The target is a DUF4258 domain-containing protein from Thermodesulfobacteriota.

Target sequence: MTFNPAEEIDNEKAHSIIRDIVSGGEVIVSSHAKKRMIERRYSMQDVEHILTRGKITRKELKDTTHSWAYTIKGDDLEGDEGGVVTVIVSRQACAIITVLG

Starting minibinder: SEAETERRIREIAEFIERVQGGEKATVEQVQAALYAARYLLMNAPEKYALEVARKYVQLMDILDEAAKREEEARGEPSQ

Structure prediction before any mutation:
């Protein structure tokens, strides 16, 4: 099944897809997000924890890429609140755009 | 067809390689490559989905760099 990053889907469906990607797909980290993770001292385990256990707090269509970006906020592995901004690229892959906190 | 899909993927890969090797792409050129990659995400067989997704993310990084370069060249003449 194909996927269109520009297609709007509701938050429940988007989060279900994101959780499936974390469990069985690929979480692709952008160069910007790698830099931000170093600055915030986040591991991939922190990112995946927030993606699966957190809550979508914002959804935004990015004009330059025509892709929906989802902001997920939740506790990191140390119990502090953080956030992850992600784009669903396919049913099997998402891109980490940045981390918050 | 798979041959056509693979050719389109190779063209995107070659563009990425040229830019990573130092070629300076315009925002327009990168957006065209993003459009081509998005077309493949929508239309290509699923077995290519991860490969195209990885290229899509590389193109997003390249776009950010091109946009910053063009903003600097156009919008901030004297500070």
């Amino acid at each position: 099944m194909t996927f269109n990053p520009a297609e709007e889907i509701d938050n429940e469906k988007a989060h279900s897809i994101i959780r499936d990607i974390v469990s069985g797909g690929e979480v692709i980290v952008s160069s910007h997000a790698k830099k931000r993770m170093i600055e915030r001292r986040y591991s991939m385990q922190d990112v995946e924890h927030i993606l699966t256990r957190g809550k979508i707090t914002r959804k935004e269509l990015k004009d330059t890429t025509h892709s929906w970006a989802y902001t997920i906020k939740g506790d990191d592995l140390e119990g502090d609140e953080g956030g992850v901004v992600t784009v669903i690229v396919s049913r099997q892959a998402c891109a980490i755009i940045t981390v918050l906190g | 067809s798979e041959a056509e899909t693979e050719r389109r993927i190779r063209e995107i890969a070659e563009f990425i390689e040229r830019v990573q090797g130092g070629e300076k792409a315009t925002v327009e050129q990168v957006q065209a490559a993003l459009y081509a990659a998005r077309y493949l995400l929508m239309n290509a067989p699923e077995k290519y989905a991860l490969e195209v997704a990885r290229k899509y993310v590389q193109l997003m990084d390249i776009l950010d760099e091109a946009a910053k370069r063009e903003e600097e060249a156009r919008g901030e003449p004297s500070q």

Every structure and change in binding described here is computed, not measured.

## Mutant 1: Arg54Val

True or false: Arg54Val, in the binder's third helix, would boost affinity for the target.

Prediction: False; affinity goes down, and the starting design remains the parent. Arg54 forms a salt bridge with target Glu26. The mutant cannot be placed reliably on the target, but valine may be too short to offer anything in exchange for that bridge.

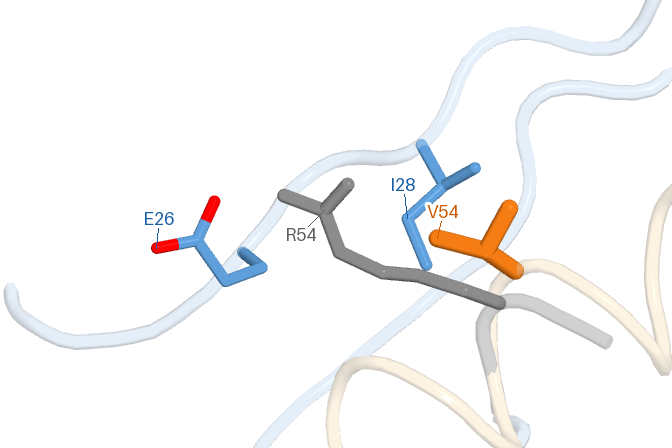
Arg54Val, with the old side chain in gray, the new one in orange, and target Glu26 and Ile28 in blue. Throughout, dashed lines are the polar contacts of just the one model drawn; the description keeps to bonds found in a majority of the models.

## Mutant 2: Glu46Gln

Is Glu46Gln, in the binder's third helix, neutral as far as binding goes?

Prediction: Yes, roughly neutral, so the parent stays. Glu46 hydrogen-bonds to target Gln92, whereas glutamine only grazes target Thr2 and Gln92. Neither the charge nor that bond seems to contribute much.

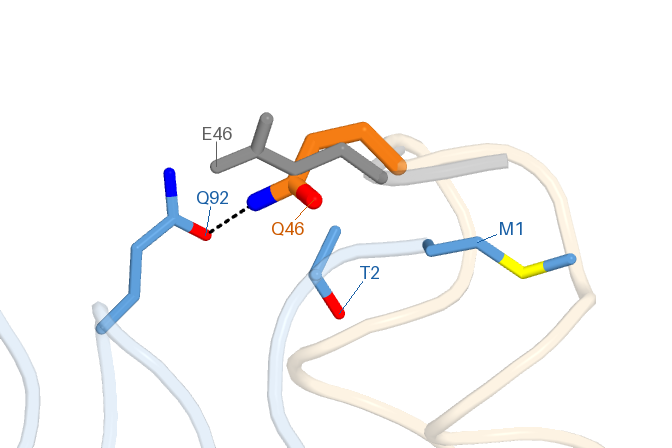
Glu46Gln beside target Met1, Thr2 and Gln92.

## Mutant 3: Met42Ile and Leu63Ile

Do Met42Ile in the binder's second helix and Leu63Ile in its third improve complementarity with the target?

Prediction: Yes, binding improves, and this mutant becomes the parent. Ile42 still rests against target Asn4, though the backbone hydrogen bond to target Thr2 is lost. Ile63, like leucine, touches target Thr64, and binder Leu34 gains contact with target Thr65. The isoleucines may seat the helices better, but neither can be credited alone.

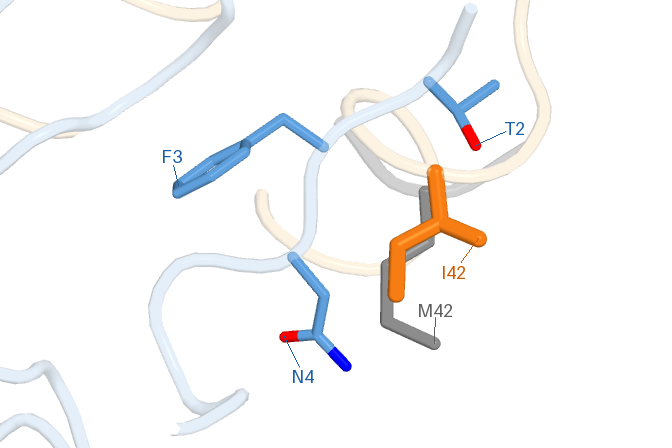
Met42Ile beside target Thr2, Phe3 and Asn4.

## Mutant 4: Glu46Asp and Asp61Glu

True or false: Glu46Asp with Asp61Glu, both in the third helix, would raise the binder's affinity.

Prediction: False; affinity falls, and both are dropped. The shorter Asp46 loses the hydrogen bond to target Gln92. The longer Glu61 bonds to the backbone of target Ser31 and His32 but gives up aspartate's bond to the Ser31 side chain. Charge is preserved, so reach probably matters at one or both positions.

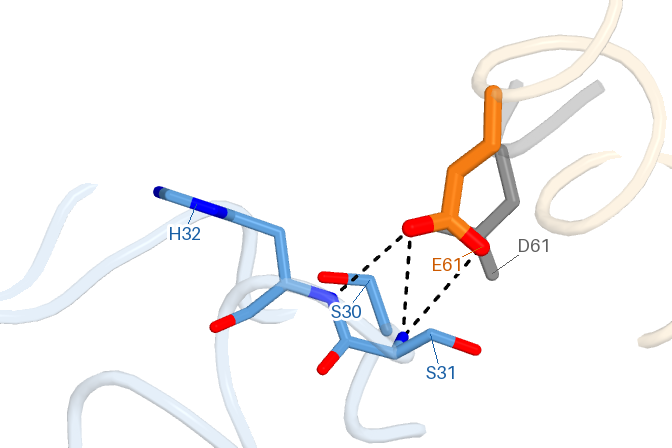
Asp61Glu with target Ser30, Ser31 and His32.

## Mutant 5: Glu72Ala

Is Glu72Ala, late in the binder's third helix, a neutral change?

Prediction: Yes, binding is about the same, and the parent is retained. Neither residue makes lasting contact with the target, which probably explains why the acid is dispensable.

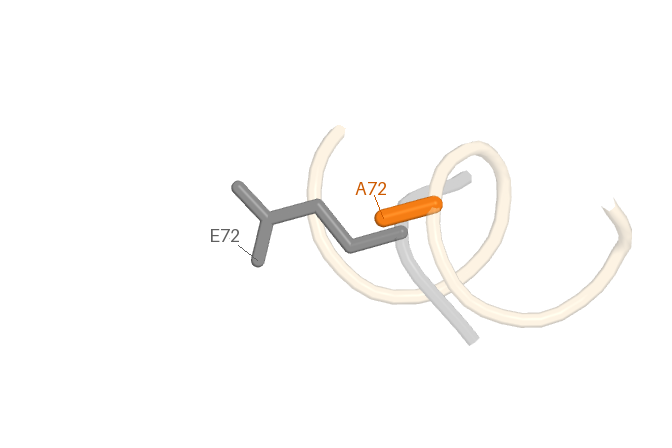
Glu72Ala, with no target residue near enough to draw.

## Mutant 6: Glu71Arg

Does Glu71Arg, one position earlier in that helix, make the binder a better match for the target?

Prediction: Yes, binding improves, and Arg71 is carried forward. Position 71 has no steady target contact before or after, although binder Arg38 now leans against target His66. The charge reversal might act through longer-range electrostatics or on the helix itself; the contacts do not settle it.

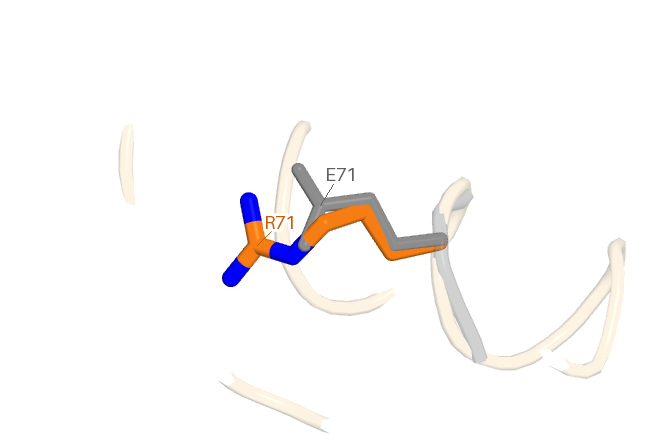
Glu71Arg, with no target residue within drawing range.

## Mutant 7: Asp61Ala

True or false: Asp61Ala, in the binder's third helix, would strengthen binding.

Prediction: False; affinity drops sharply, so Asp61 stays. Aspartate nestles against target Ser30 and Ser31 and hydrogen-bonds to both the backbone and side chain of Ser31. Alanine's methyl group cannot make these bonds and loses its hold on the target, suggesting that this is a key polar anchor.

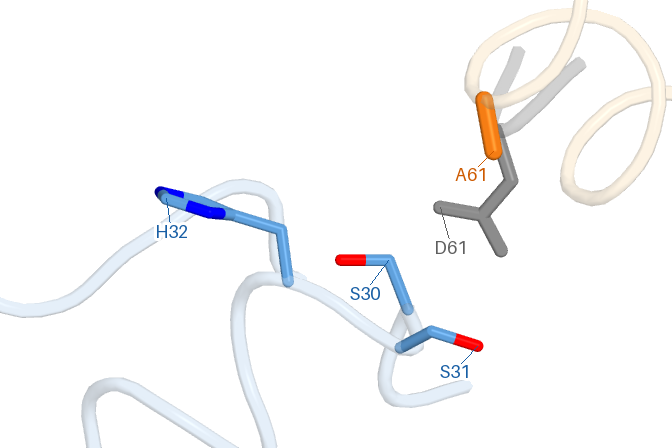
Asp61Ala opposite target Ser30, Ser31 and His32.

## Mutant 8: Leu41Trp and Ile42Val

Is the pair Leu41Trp and Ile42Val, in the binder's second helix, neutral for binding?

Prediction: No, it is highly detrimental and is discarded. In the parent, Leu41 fits against target Pro5 and Val89, and Ile42 against target Asn4. No dependable arrangement emerges for the mutant complex. Tryptophan may crowd a leucine-sized space, though trimming position 42 could also contribute.

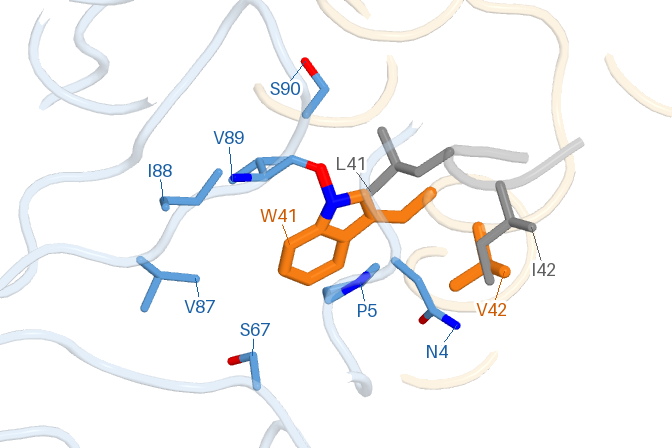
Leu41Trp and Ile42Val amid target residues including Asn4, Pro5 and Val89.

## Mutant 9: Leu50Tyr and Val57Met

Do Leu50Tyr and Val57Met, in the binder's third helix, improve the fit at the interface?

Prediction: No, binding worsens greatly, and the parent stands. There, Leu50 touches target Gln92, while Val57 sits among target Ile28, Ser30 and Ala95. The mutant's position on the target is uncertain. Both replacements are larger, and either might disrupt close packing.

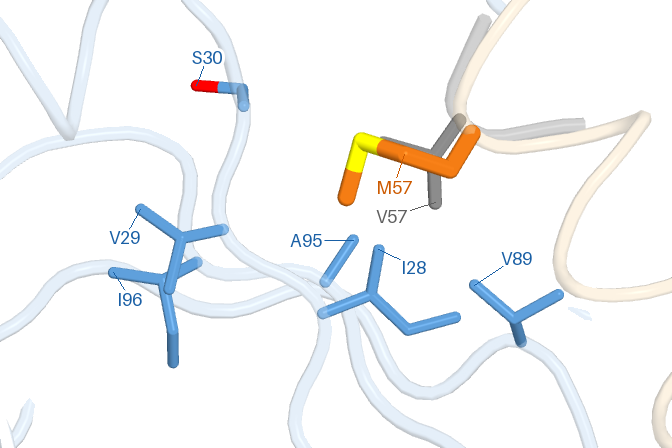
Val57Met with nearby target residues, including Ile28, Ser30 and Ala95.

## Mutant 10: Arg38Met

True or false: Arg38Met, in the second helix, would boost the binder's affinity.

Prediction: False; affinity falls steeply, so Arg38 is kept. Arginine lies along target Pro5 and His66 and hydrogen-bonds to the backbone of target Thr65. Methionine only brushes this region, while binder Leu41 and Tyr56 lose contact with target Pro5, and binder Met60 with target Ile97. Arginine's polar tip may therefore steady the surrounding packing too.

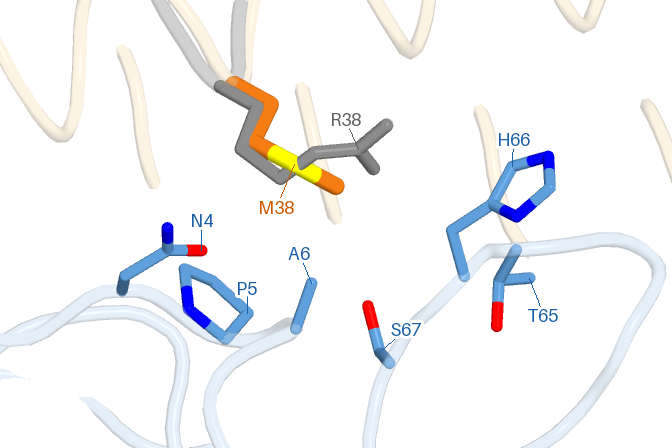
Arg38Met near target Asn4, Pro5, Ala6, Thr65, His66 and Ser67.

## Mutant 11: Asn43His

Is Asn43His, in the binder's second helix, neutral as far as binding goes?

Prediction: Yes, essentially neutral, and the parent is unchanged. Although its neighbor Ile42 meets the target, position 43 has no persistent contact with either side chain, so the new ring apparently has little to engage.

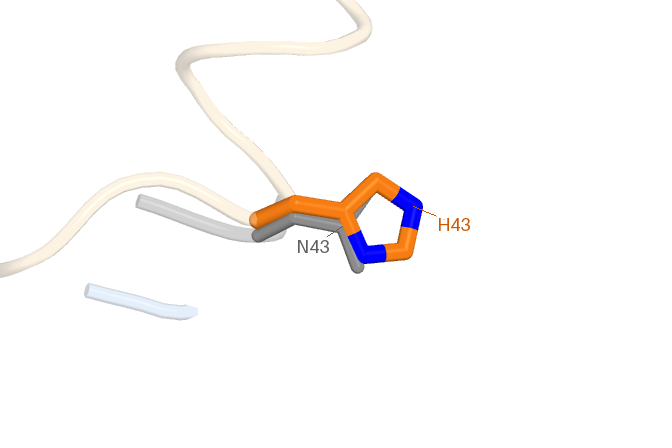
Asn43His, with no target residue close enough to show.

## Mutant 12: Asp61Thr

Does Asp61Thr, in the binder's third helix, improve complementarity with the target?

Prediction: No, binding is much worse, and the mutation is set aside. Threonine scarcely reaches target Ser31 and reproduces none of aspartate's hydrogen bonds. Binder Tyr56 also loses its bond to the backbone of target Thr65, and binder Met60 shifts from target Ile97 to Thr65. Polarity alone seems insufficient to replace a well-placed carboxylate.

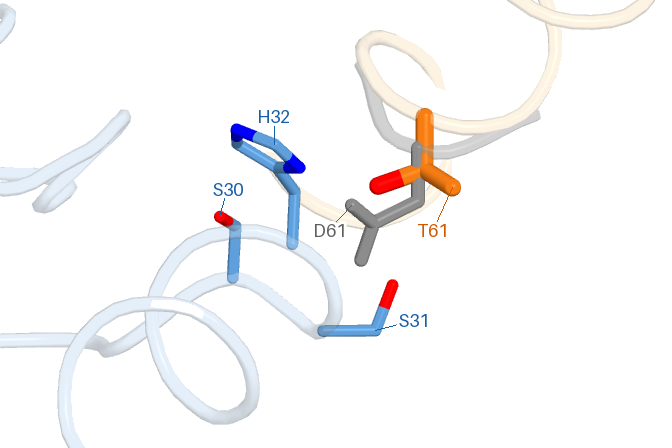
Asp61Thr beside target Ser30, Ser31 and His32.

## Mutant 13: Val30Gly

True or false: Val30Gly, in the binder's second helix, would increase affinity.

Prediction: True, affinity goes up, giving a new parent. Neither residue has a steady partner on the target. Elsewhere, binder Arg38 gains contact with target Ala6 and a hydrogen bond to the backbone of target His66. Target Thr65 gains packing from binder Met60 but loses its backbone bond to binder Tyr56. Glycine usually destabilizes helices, yet here it may let this one settle differently.

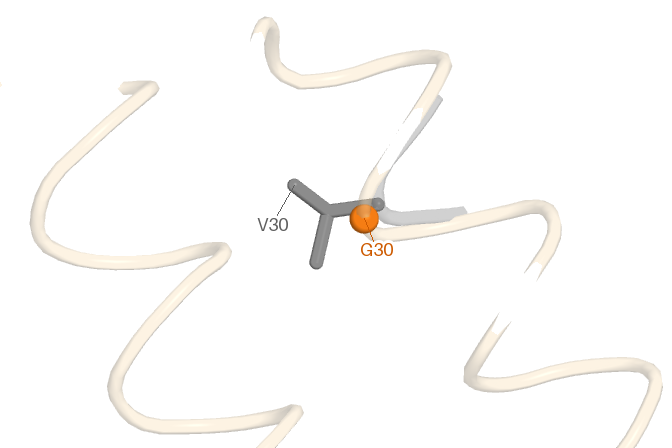
Val30Gly, with no target residue near enough to appear.

## Mutant 14: Ala53Ser

Is Ala53Ser, in the binder's third helix, a neutral change for binding?

Prediction: No, it is beneficial, and Ser53 joins the parent. Serine preserves alanine's contact with target Val89 and adds a hydrogen bond to target Ser90. The gain plausibly comes from reaching a polar partner with very little extra bulk.

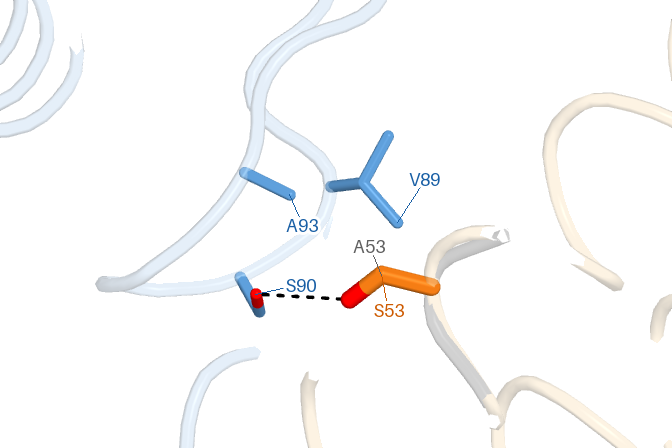
Ala53Ser facing target Val89, Ser90 and Ala93.

## Mutant 15: Tyr56Leu

Does Tyr56Leu, in the binder's third helix, improve the fit to the target?

Prediction: No, binding worsens, so Tyr56 remains. Tyrosine spans target Pro5 and Val89 and hydrogen-bonds to target Ser67; leucine retains only the Val89 contact. Binder Arg38 picks up Ser67 and binder Leu41 meets target Ser90, but the second helix loses packing against target Asn4, Pro5 and Ala6. These shifts apparently cannot compensate for the missing ring and hydroxyl.

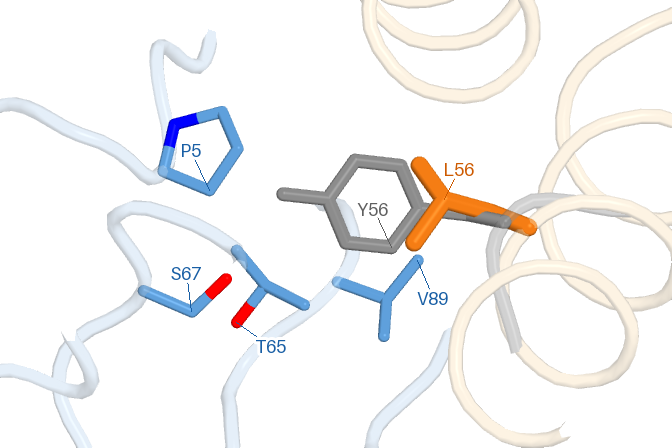
Tyr56Leu with target Pro5, Thr65, Ser67 and Val89.

## Mutant 16: Arg54Phe

True or false: Arg54Phe, in the third helix, would raise the binder's affinity.

Prediction: False; affinity stays about level, and the parent keeps Arg54. Phenylalanine trades the salt bridge with target Glu26 for packing against Glu26 and Ile28 on the same strand. Set beside Arg54Val, this suggests that reaching the target matters more here than carrying a charge.

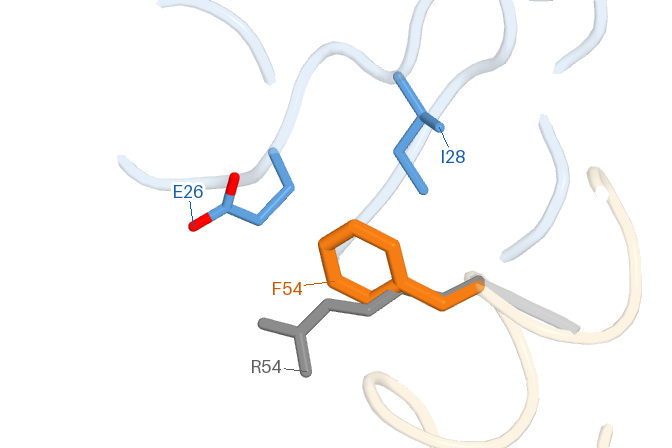
Arg54Phe next to target Glu26 and Ile28.

## Mutant 17: Met60Glu

Is Met60Glu, in the binder's third helix, neutral for binding?

Prediction: No, it is severely detrimental and is not kept. Met60 rests on target Val87. Glutamate instead forms a salt bridge with target Lys62, touches target Thr65 and hydrogen-bonds to target Ser67, which also gains a bond from binder Arg38. Losing hydrophobic contact and stripping water from a charge probably cost more than these polar interactions return.

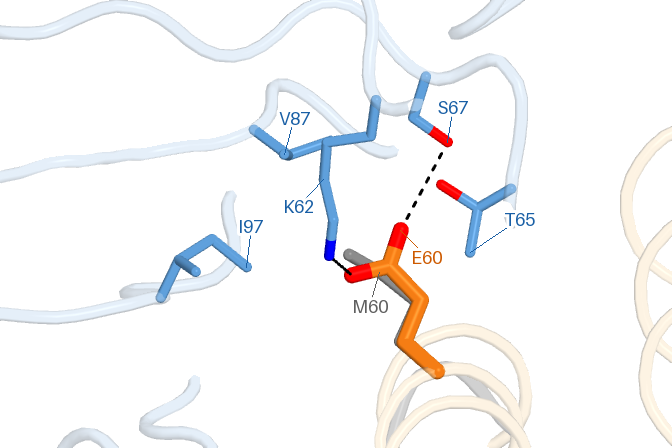
Met60Glu among target Lys62, Thr65, Ser67, Val87 and Ile97.

## Mutant 18: Ala3Glu

Does Ala3Glu, in the binder's first helix, improve complementarity with the target?

Prediction: No, binding is essentially unchanged, and the parent stays. Neither side chain engages the target in a lasting way, so the added charge presumably faces solvent.

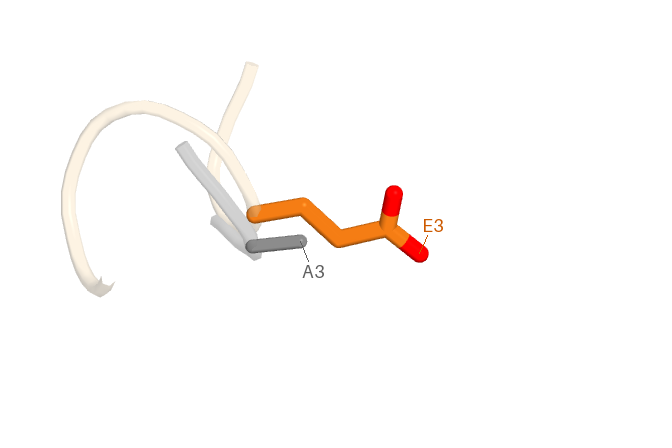
Ala3Glu, with no target residue close enough to include.

## What the predictions favor

The best design carries Val30Gly, Met42Ile, Ala53Ser, Leu63Ile and Glu71Arg. Its interface is confidently modelled, and it is predicted to bind far better than the starting design.

Final sequence: SEAETERRIREIAEFIERVQGGEKATVEQGQAALYAARYLLINAPEKYALEVSRKYVQLMDIIDEAAKREREARGEPSQ

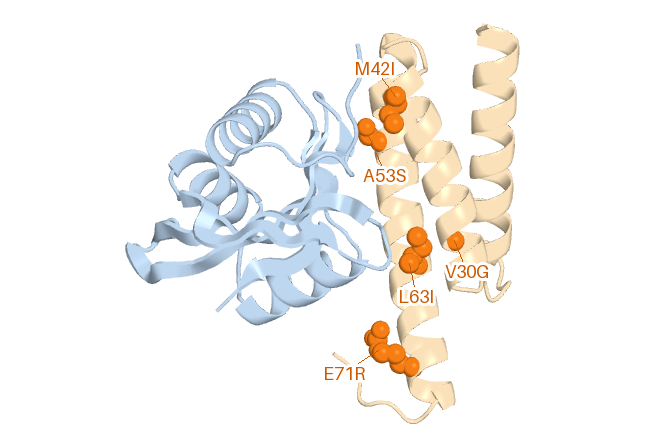
The final complex, with the target in pale blue, the binder in pale orange, and side chains that differ from the start as orange spheres.

The predictions favor a binder whose second and third helices combine precise polar anchors with close hydrophobic packing. Arginine at 38 bonds to the backbone of target Thr65 and His66, and aspartate at 61 grips target Ser31. Binder Leu41 and Tyr56 cover target Pro5 and Val89, with the tyrosine also bonding to target Ser67. A compact valine at 57 fits target Ile28 and Ala95, a nonpolar methionine at 60 meets target Val87, and a small serine at 53 bonds to target Ser90.

Binder position 54 accepts arginine or phenylalanine, and 46 accepts glutamate or glutamine. The isoleucines at 42 and 63 are favored as a pair. Gly30 and Arg71 appear to help indirectly, while the mutations tried at 3, 43 and 72 matter little.

The predictions argue against removing the binder's polar anchors, putting an acid at 60, or shortening the side chains at 54 and 56. Extra bulk at 41, 50 or 57 also looks risky, although that evidence comes only from paired mutations.